# Side-chain changes in a minibinder against an ABM domain-containing protein

The target is an ABM domain-containing protein from Actinomycetota.

Target sequence: MGSAFVVRYQTTQESAGENEKLVEAVFAELAREQPGGLSYASFKLDDGVSFVHVGVVEGDGNPLAASAAFHEFQRGIRERAPEGPVPSGATLIGSYGFSSDHNGNERQETDR

Starting binder sequence: GPFEFEPTPLQRRLLAKLSPEARRKFVEVMRREAPKAPSLRFYRNLFDLFLVMFVANGPDAAFFFQ

Computed backbone of the complex, before any changes:
């Protein structure tokens, strides 16, 4: 059973674009490095300034800890999201269909 | 040690990047979180996420754990 985490926060209007670019860099890095044991998704909500990140980790460590892009995303987040919440631990109670058509580094290889 | 498990080589490298003040605050956060964790695996996942926050932001990361 995977250990999950969930975080929601709001950026300032001025920093939302930068925050999104930093998040995109994390996913670009994950697509290149393809670490195992991580399922991860990020959302920008329709208000343009709220972000939600969800992840499930299967192994003994969270692969994001080794991600240089994730470290850069975390750097300065207090200025981008002054009231940003701490990630909450969670239990995964179900999942479906997150990565089927994006190609790349997810679990679509299971039934070949 | 101050944690519920022996840190991995990666975790040790990340811990070594913390200033003494950041390390003290990180240890305090994790000590507070340990009794809340439903399993060691849950605790280890949060350990990694919180550690990155302290590495990237220094001791001021503690602000998010008030």
């Amino acid at each position: 059973m995977g250990s999950a985490f969930v975080v929601r926060y709001q950026t300032t209007q001025e920093s939302a674009g930068e925050n999104e670019k930093l998040v995109e860099a994390v996913f670009a890095e994950l697509a290149r490095e393809q670490p195992g044991g991580l399922s991860y998704a990020s959302f920008k909500l329709d208000d343009g300034v709220s972000f939600v990140h969800v992840g499930v980790v299967e192994g003994d460590g969270n692969p994001l800890a080794a991600s240089a892009a994730f470290h850069e995303f975390q750097r300065g987040i207090r200025e981008r999201a002054p009231e940003g919440p701490v990630p909450s631990g969670a239990t995964l109670i179900g999942s479906y269909g997150f990565s089927s058509d994006h190609n790349g580094n997810e679990r679509q290889e299971t039934d070949r | 040690g101050p944690f519920e498990f022996e840190p991995t080589p990666l975790q040790r490298r990340l811990l070594a990047k913390l200033s003494p003040e950041a390390r003290r605050k990180f240890v305090e956060v994790m000590r507070r979180e340990a009794p809340k964790a439903p399993s060691l695996r849950f605790y280890r996942n949060l350990f990694d996420l919180f550690l990155v926050m302290f590495v990237a932001n220094g001791p001021d990361a503690a602000f998010f754990f008030q």

All structures and outcomes here are computed, so statements about binding describe the quality of a predicted interface and rest on no experiment.

1. The change R41E, in the binder's third helix, leaves the ranking about level. R41 hydrogen-bonds to the backbone of target M1 and E58, whereas E41 only grazes target S3. Since the charge can be reversed and these bonds lost at no evident cost, they probably contribute little. The starting sequence remains the working design.

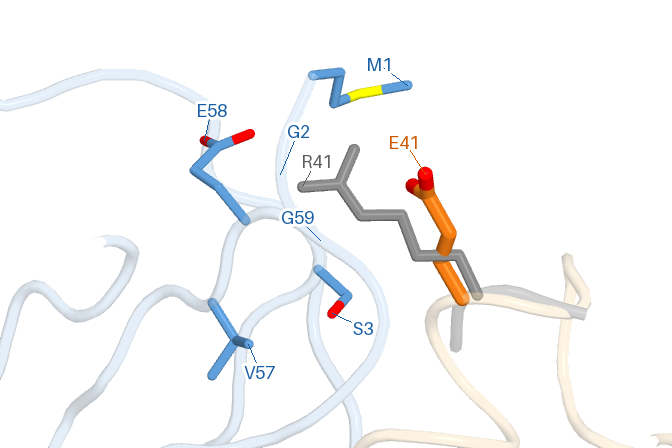
R41E near target M1, S3 and E58, with the old side chain in gray, the new one in orange and target residues in blue. In every panel, a dashed line is a polar contact in that particular model; the text goes by what most predictions agree on, which may be fewer bonds.

2. A candidate with L14I in the first helix and F42Y in the third ranks lower. L14 lies lightly against target A65 and H71, and F42 rests on the target strand at G89 and A90. The candidate cannot be placed reliably on the target, so its contacts cannot show whether the altered branching or the added hydroxyl is responsible. Neither change is kept.

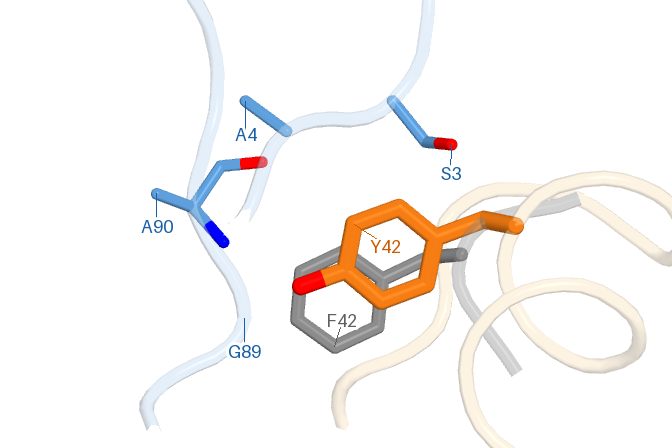
F42Y beside target S3, A4, G89 and A90.

3. Combining D48L in the third helix with D60E in the fourth gives a large predicted loss. Binder D48 hydrogen-bonds to the backbone of target N62 and sits against N62 and A65, while binder D60 just reaches target R78. No dependable model of the new complex emerges, but a leucine side chain cannot make the aspartate's hydrogen bond. The pair is set aside.

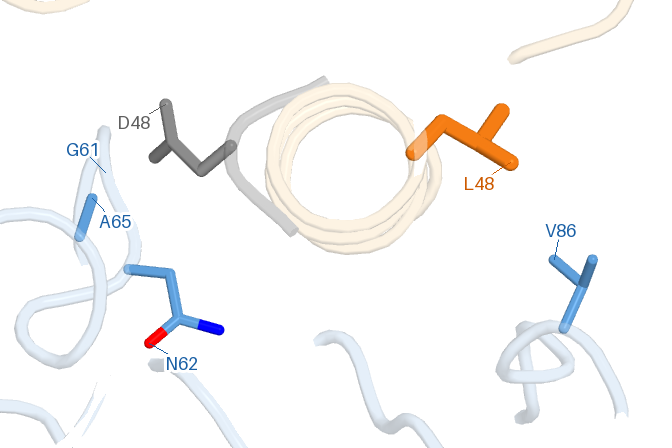
D48L, overlaid on the working design's pose, with target G61, N62 and A65.

4. With D60E alone, predicted affinity increases. The slight contact of binder D60 with target R78 gives way to no persistent contact for E60, so the contacts do not explain the gain. The result does point to D48L as the harmful change in candidate 3. D60E enters the working design.

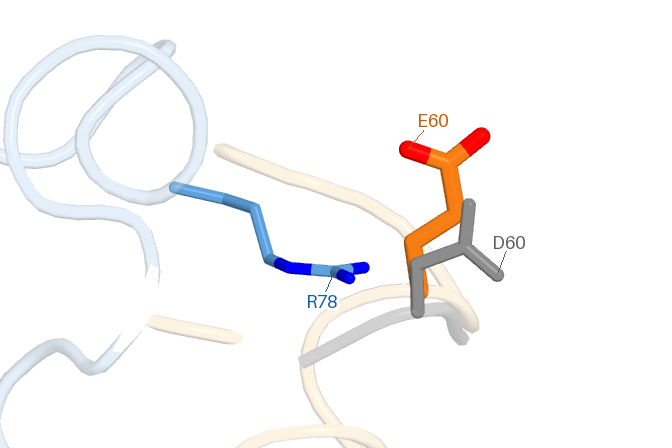
The binder's D60E change beside target R78.

5. F50Q and M53V, both in the third helix, are together predicted to be very harmful. F50 covers target V86 and P87, and M53 brushes target Q74, P85 and P87. The candidate's placement is uncertain. Putting a polar amide where an aromatic ring meets a nonpolar patch is a plausible cause, although valine, which favors helices less than methionine does, may share the blame. Both changes are dropped.

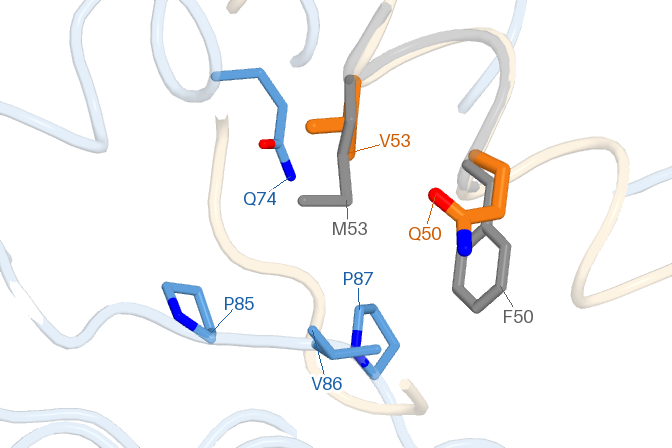
F50Q and M53V, overlaid on the working design's pose, with target Q74, P85, V86 and P87.

6. A56E in the third helix and F64Y in the fourth bring a predicted gain. A56 simply rests against target Q74 and R75; E56 keeps those contacts, hydrogen-bonds to target H71 and forms a salt bridge with R75. F64 lies against target I77, R78 and G84, whereas Y64 meets R78, E83, G84 and V86 and hydrogen-bonds to the backbone of R78, A81 and G84. Elsewhere, binder L49 gains contact with target N62, and binder R41 and F42 lose some contacts. Each new side chain appears to supply a polar group where the target has partners within reach, though neither can be credited separately. Both are carried forward.

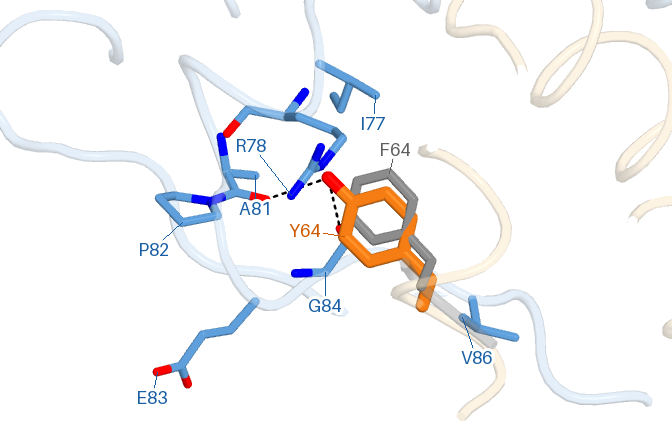
F64Y among target I77, R78, A81, E83, G84 and V86.

7. Predicted affinity decreases with the single change D48N. The asparagine still touches target N62, but loses the hydrogen bond to its backbone and the contact with target A65. Neighboring binder L49 also loses touch with N62. Because aspartate and asparagine are nearly the same size, hydrogen bonding is a likelier explanation than bulk. The working design retains D48.

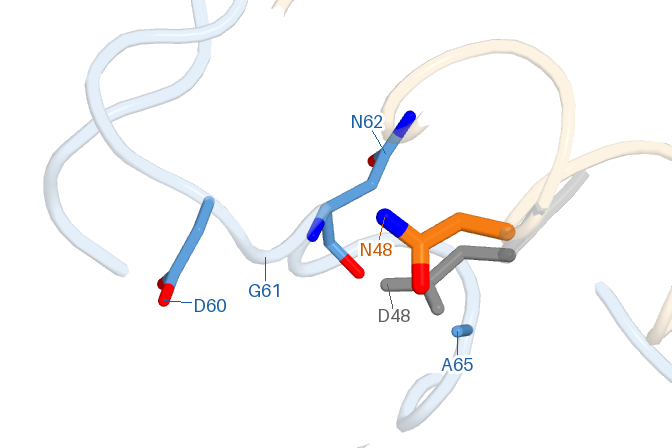
D48N beside target D60, G61, N62 and A65.

8. The candidate carrying M53K and Y64W ranks far lower. In the working design, M53 leans on target P87 and Y64 bonds to the target backbone at R78, A81 and G84. The new complex is too uncertain to interpret. Tryptophan is larger than tyrosine and lacks its hydroxyl, while lysine brings a charge toward a nonpolar proline, so either could be at fault. Neither is adopted.

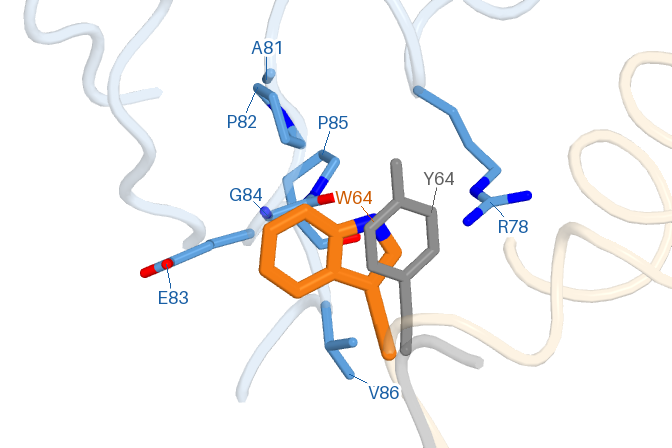
Y64W, overlaid on the working design's pose, with target R78 and A81 through V86.

9. L14Y, together with F65Y in the binder's terminal loop, is predicted to be harmless but of no clear benefit. Y14 keeps the leucine's contact with target H71 and adds hydrogen bonds to H71 and the backbone of target A65. Binder Y65 rests on target V86 just as F65 does. Other contacts shift both ways: binder L46 and M53 gain some, while L10, L49 and Y64 lose some. These shifts may cancel, and added hydrogen bonds need not improve an interface. The working design is unchanged.

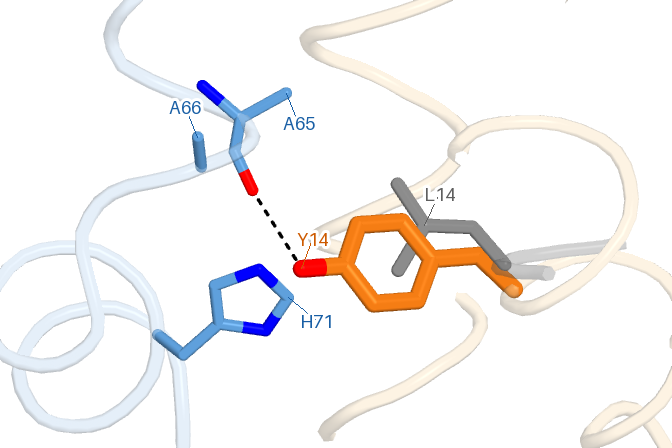
L14Y beside target A65, A66 and H71.

10. A large predicted loss follows from L46M and V52F in the third helix. L46 has no lasting contact with the target, but V52 nestles among target A65, F70, H71 and Q74. A phenyl ring may be too big for the space that valine fills. This is an inference, since the candidate has no reliable placement and L46M comes with it. Both changes are discarded.

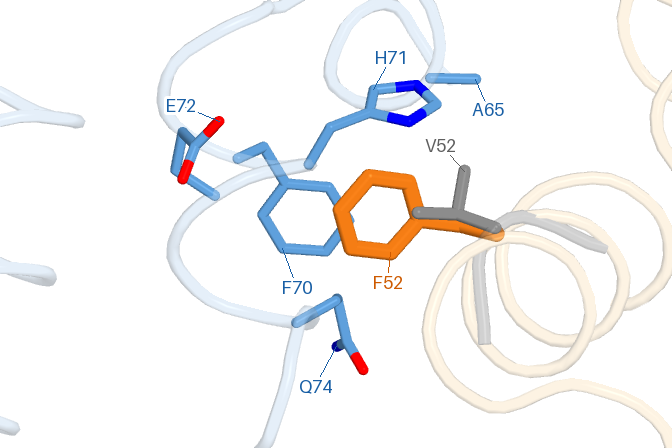
V52F, overlaid on the working design's pose, with target A65, F70, H71 and Q74.

11. When V52Q is paired with E56N, predicted affinity decreases sharply. The modelling does not settle on a complex, leaving only the old contacts as a guide. Glutamine would put a longer, polar side chain into valine's site beside target F70. Asparagine is shorter than E56 and neutral, so it cannot keep the salt bridge with target R75. Either effect could matter, and the pair is not kept.

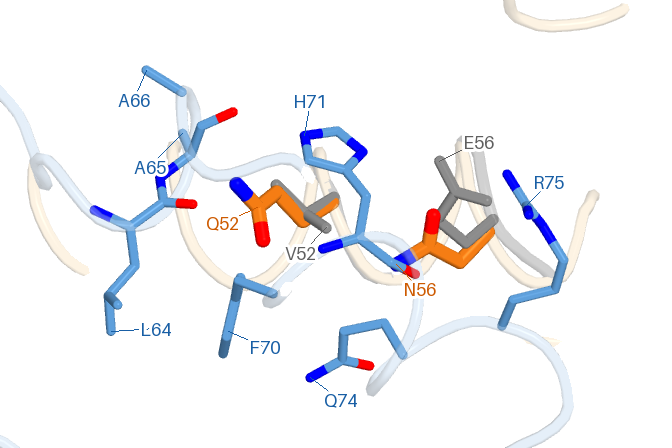
V52Q and E56N, overlaid on the working design's pose, with target A65, F70, H71, Q74 and R75.

12. L14Y with F65S ranks far below the working design. Y14 makes the same hydrogen bonds to target A65 and H71 as in candidate 9. Binder S65, however, scarcely reaches target V86, which F65 covers. The two candidates differ only at binder position 65, so the loss can be traced to the serine. That position seems to need a large side chain against V86, which either phenylalanine or tyrosine supplies. L14 and F65 stay.

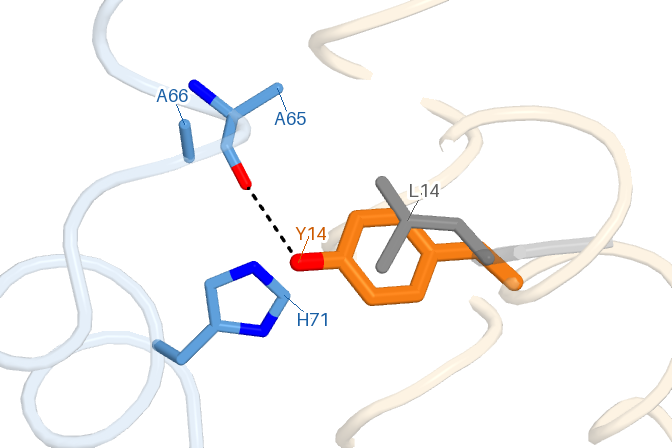
L14Y with target residues A65, A66 and H71.

13. The third-helix changes N45A and E56Y are predicted to be strongly harmful in combination. N45 hydrogen-bonds to target S3 and N62 and touches target V57, while E56 engages target H71, Q74 and R75. Alanine has no side-chain polar group, and tyrosine lacks the charge for a salt bridge. The candidate's own contacts are uncertain, but it may weaken both polar sites at once. It is set aside.

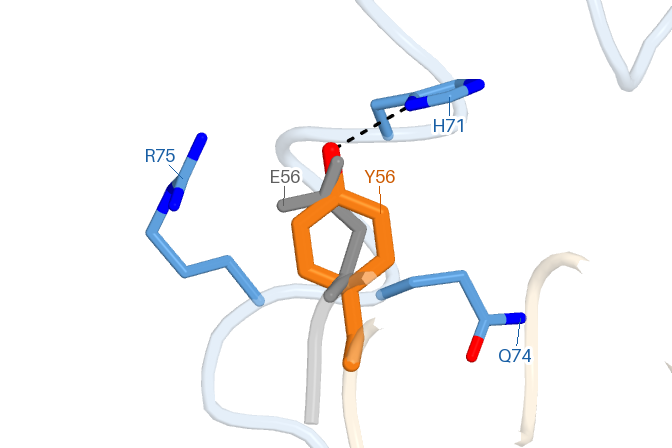
E56Y beside target H71, Q74 and R75.

14. V52I and E56L produce a steep predicted loss. Isoleucine adds only a methylene group, though even that might crowd the site between target A65, F70, H71 and Q74. Leucine can make neither E56's hydrogen bond to H71 nor its salt bridge to target R75. Without a trustworthy structure or a separate test of each change, isoleucine cannot be judged alone. The working design keeps V52 and E56.

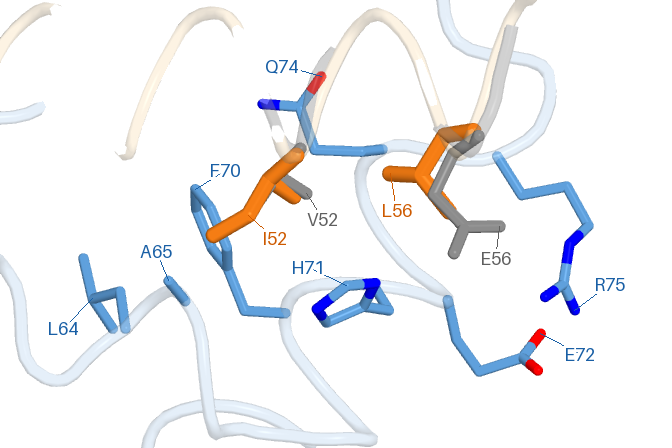
V52I and E56L, overlaid on the working design's pose, with target A65, F70, H71, Q74 and R75.

15. With E56L and Y64R, the candidate ranks much lower. It gives up the acidic partner of target R75 and replaces the tyrosine beside target R78 with a positive charge. No reliable arrangement is found, but making the binder more positive opposite these arginines is plausibly unfavorable, as is losing the tyrosine's fit. E56L is shared with candidate 14, which casts suspicion on it without isolating it. Neither change goes forward.

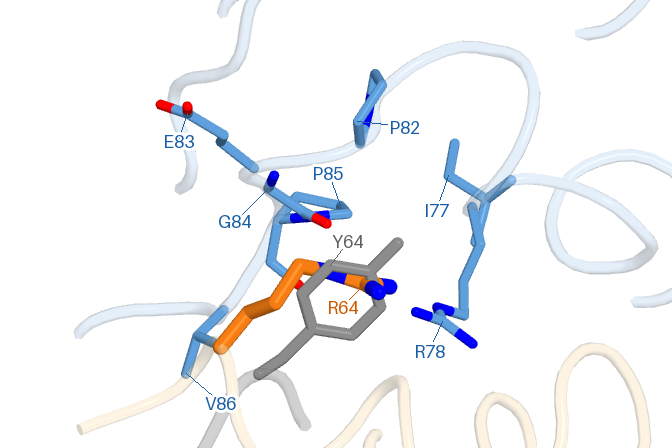
Y64R, overlaid on the working design's pose, with target I77, R78, E83, G84 and V86.

16. R44S and D48S, a turn apart in the third helix, are jointly predicted to be helpful. R44 forms a salt bridge with target D60, whereas S44 hydrogen-bonds to the backbone of target G61. S48 preserves the aspartate's bond to the backbone of target N62 and fits against G61 and N62. Binder F42 also regains target A90, and binder Y64 adds target P85. Small polar side chains may let the helix sit more snugly on this target loop. Taken with D48L and D48N, the result suggests that the backbone bond matters more than charge at position 48. Both serines join the working design, their separate contributions unknown.

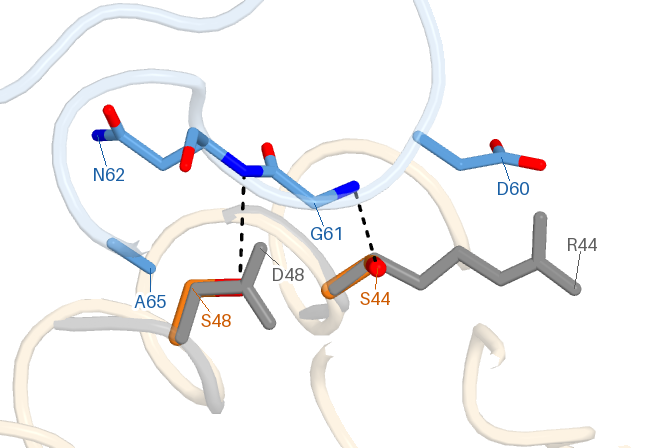
R44S and D48S beside target D60, G61, N62 and A65.

17. P9E in the first helix and the reversal E60D leave predicted affinity essentially unchanged. Neither proline nor glutamate at binder position 9 stays in contact with the target. Binder E60 now forms a salt bridge with target R78, and aspartate makes it too. The advantage of glutamate in candidate 4 may therefore depend on the surrounding sequence, although P9E complicates the comparison. The working design stands.

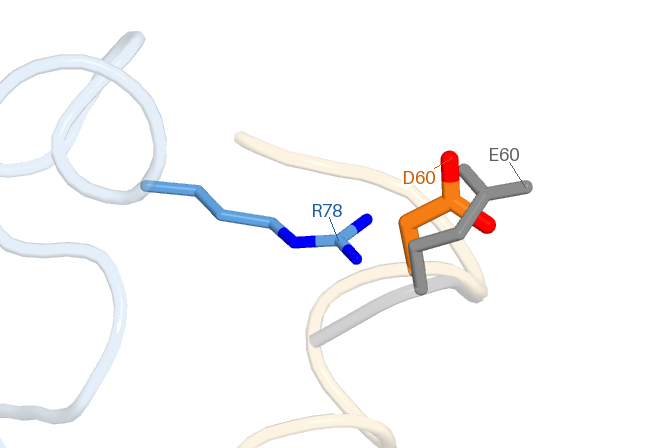
The binder's E60D change beside target R78.

18. Introducing L49R in the third helix and F65V in the terminal loop causes a large predicted loss. L49 occupies a mostly nonpolar site formed by target F5, N62, F70 and P87, where a long, charged arginine is likely to fit poorly. Valine may also cover target V86 less well than F65 does, in keeping with the serine result. The complex is not predicted with enough certainty to distinguish these causes, and both changes are dropped.

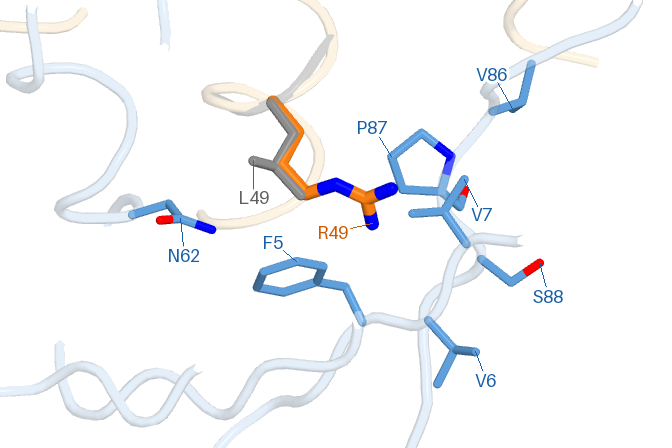
L49R, overlaid on the working design's pose, with target F5, N62, V86 and P87.

The best design overall is candidate 16, which carries R44S, D48S, A56E, D60E and F64Y. It ranks far higher than the start, and its interface is predicted with confidence.

Final binder sequence: GPFEFEPTPLQRRLLAKLSPEARRKFVEVMRREAPKAPSLRFYSNLFSLFLVMFVENGPEAAFYFQ

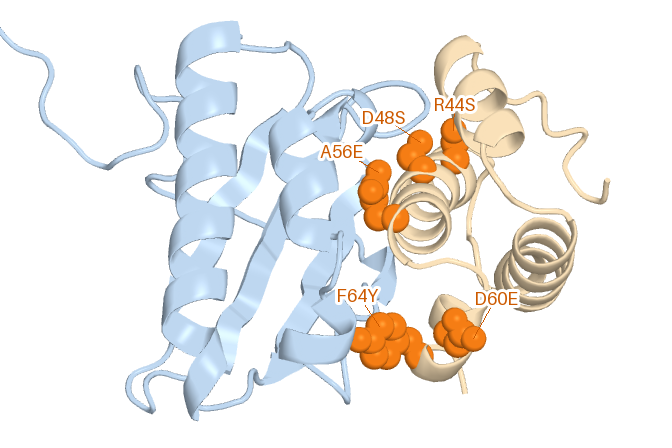
The whole final complex, with the target in pale blue, the binder in pale orange and the side chains that differ from the start as orange spheres.

Against this target, the predictions favor a nonpolar center on the binder's third helix: leucine at 49 against target F5, F70 and P87, phenylalanine at 50 over target V86 and P87, and a compact valine at 52 among target A65, F70, H71 and Q74. An aromatic residue at binder position 65 extends the cover of V86.

Around that center, they favor polar groups, many of which reach the target's backbone. On one side, binder S44, N45 and S48 bond to the region of target S3, G61 and N62. On the other, binder E56 pairs with target H71 and R75, binder N57 bonds to the backbone of target Q74 and G76, and binder Y64 to that of target R78, A81 and G84. Either acidic residue at binder position 60 can pair with R78, and binder positions 9, 14 and 41 appear to allow some variation.

The clearest things to avoid are leucine or asparagine at binder position 48 and serine at 65. On the weaker evidence of paired changes, the predictions also disfavor charged or polar residues at 49 and 50, larger side chains at 52, and the loss of the binder's asparagine at 45, methionine at 53, glutamate at 56 or tyrosine at 64.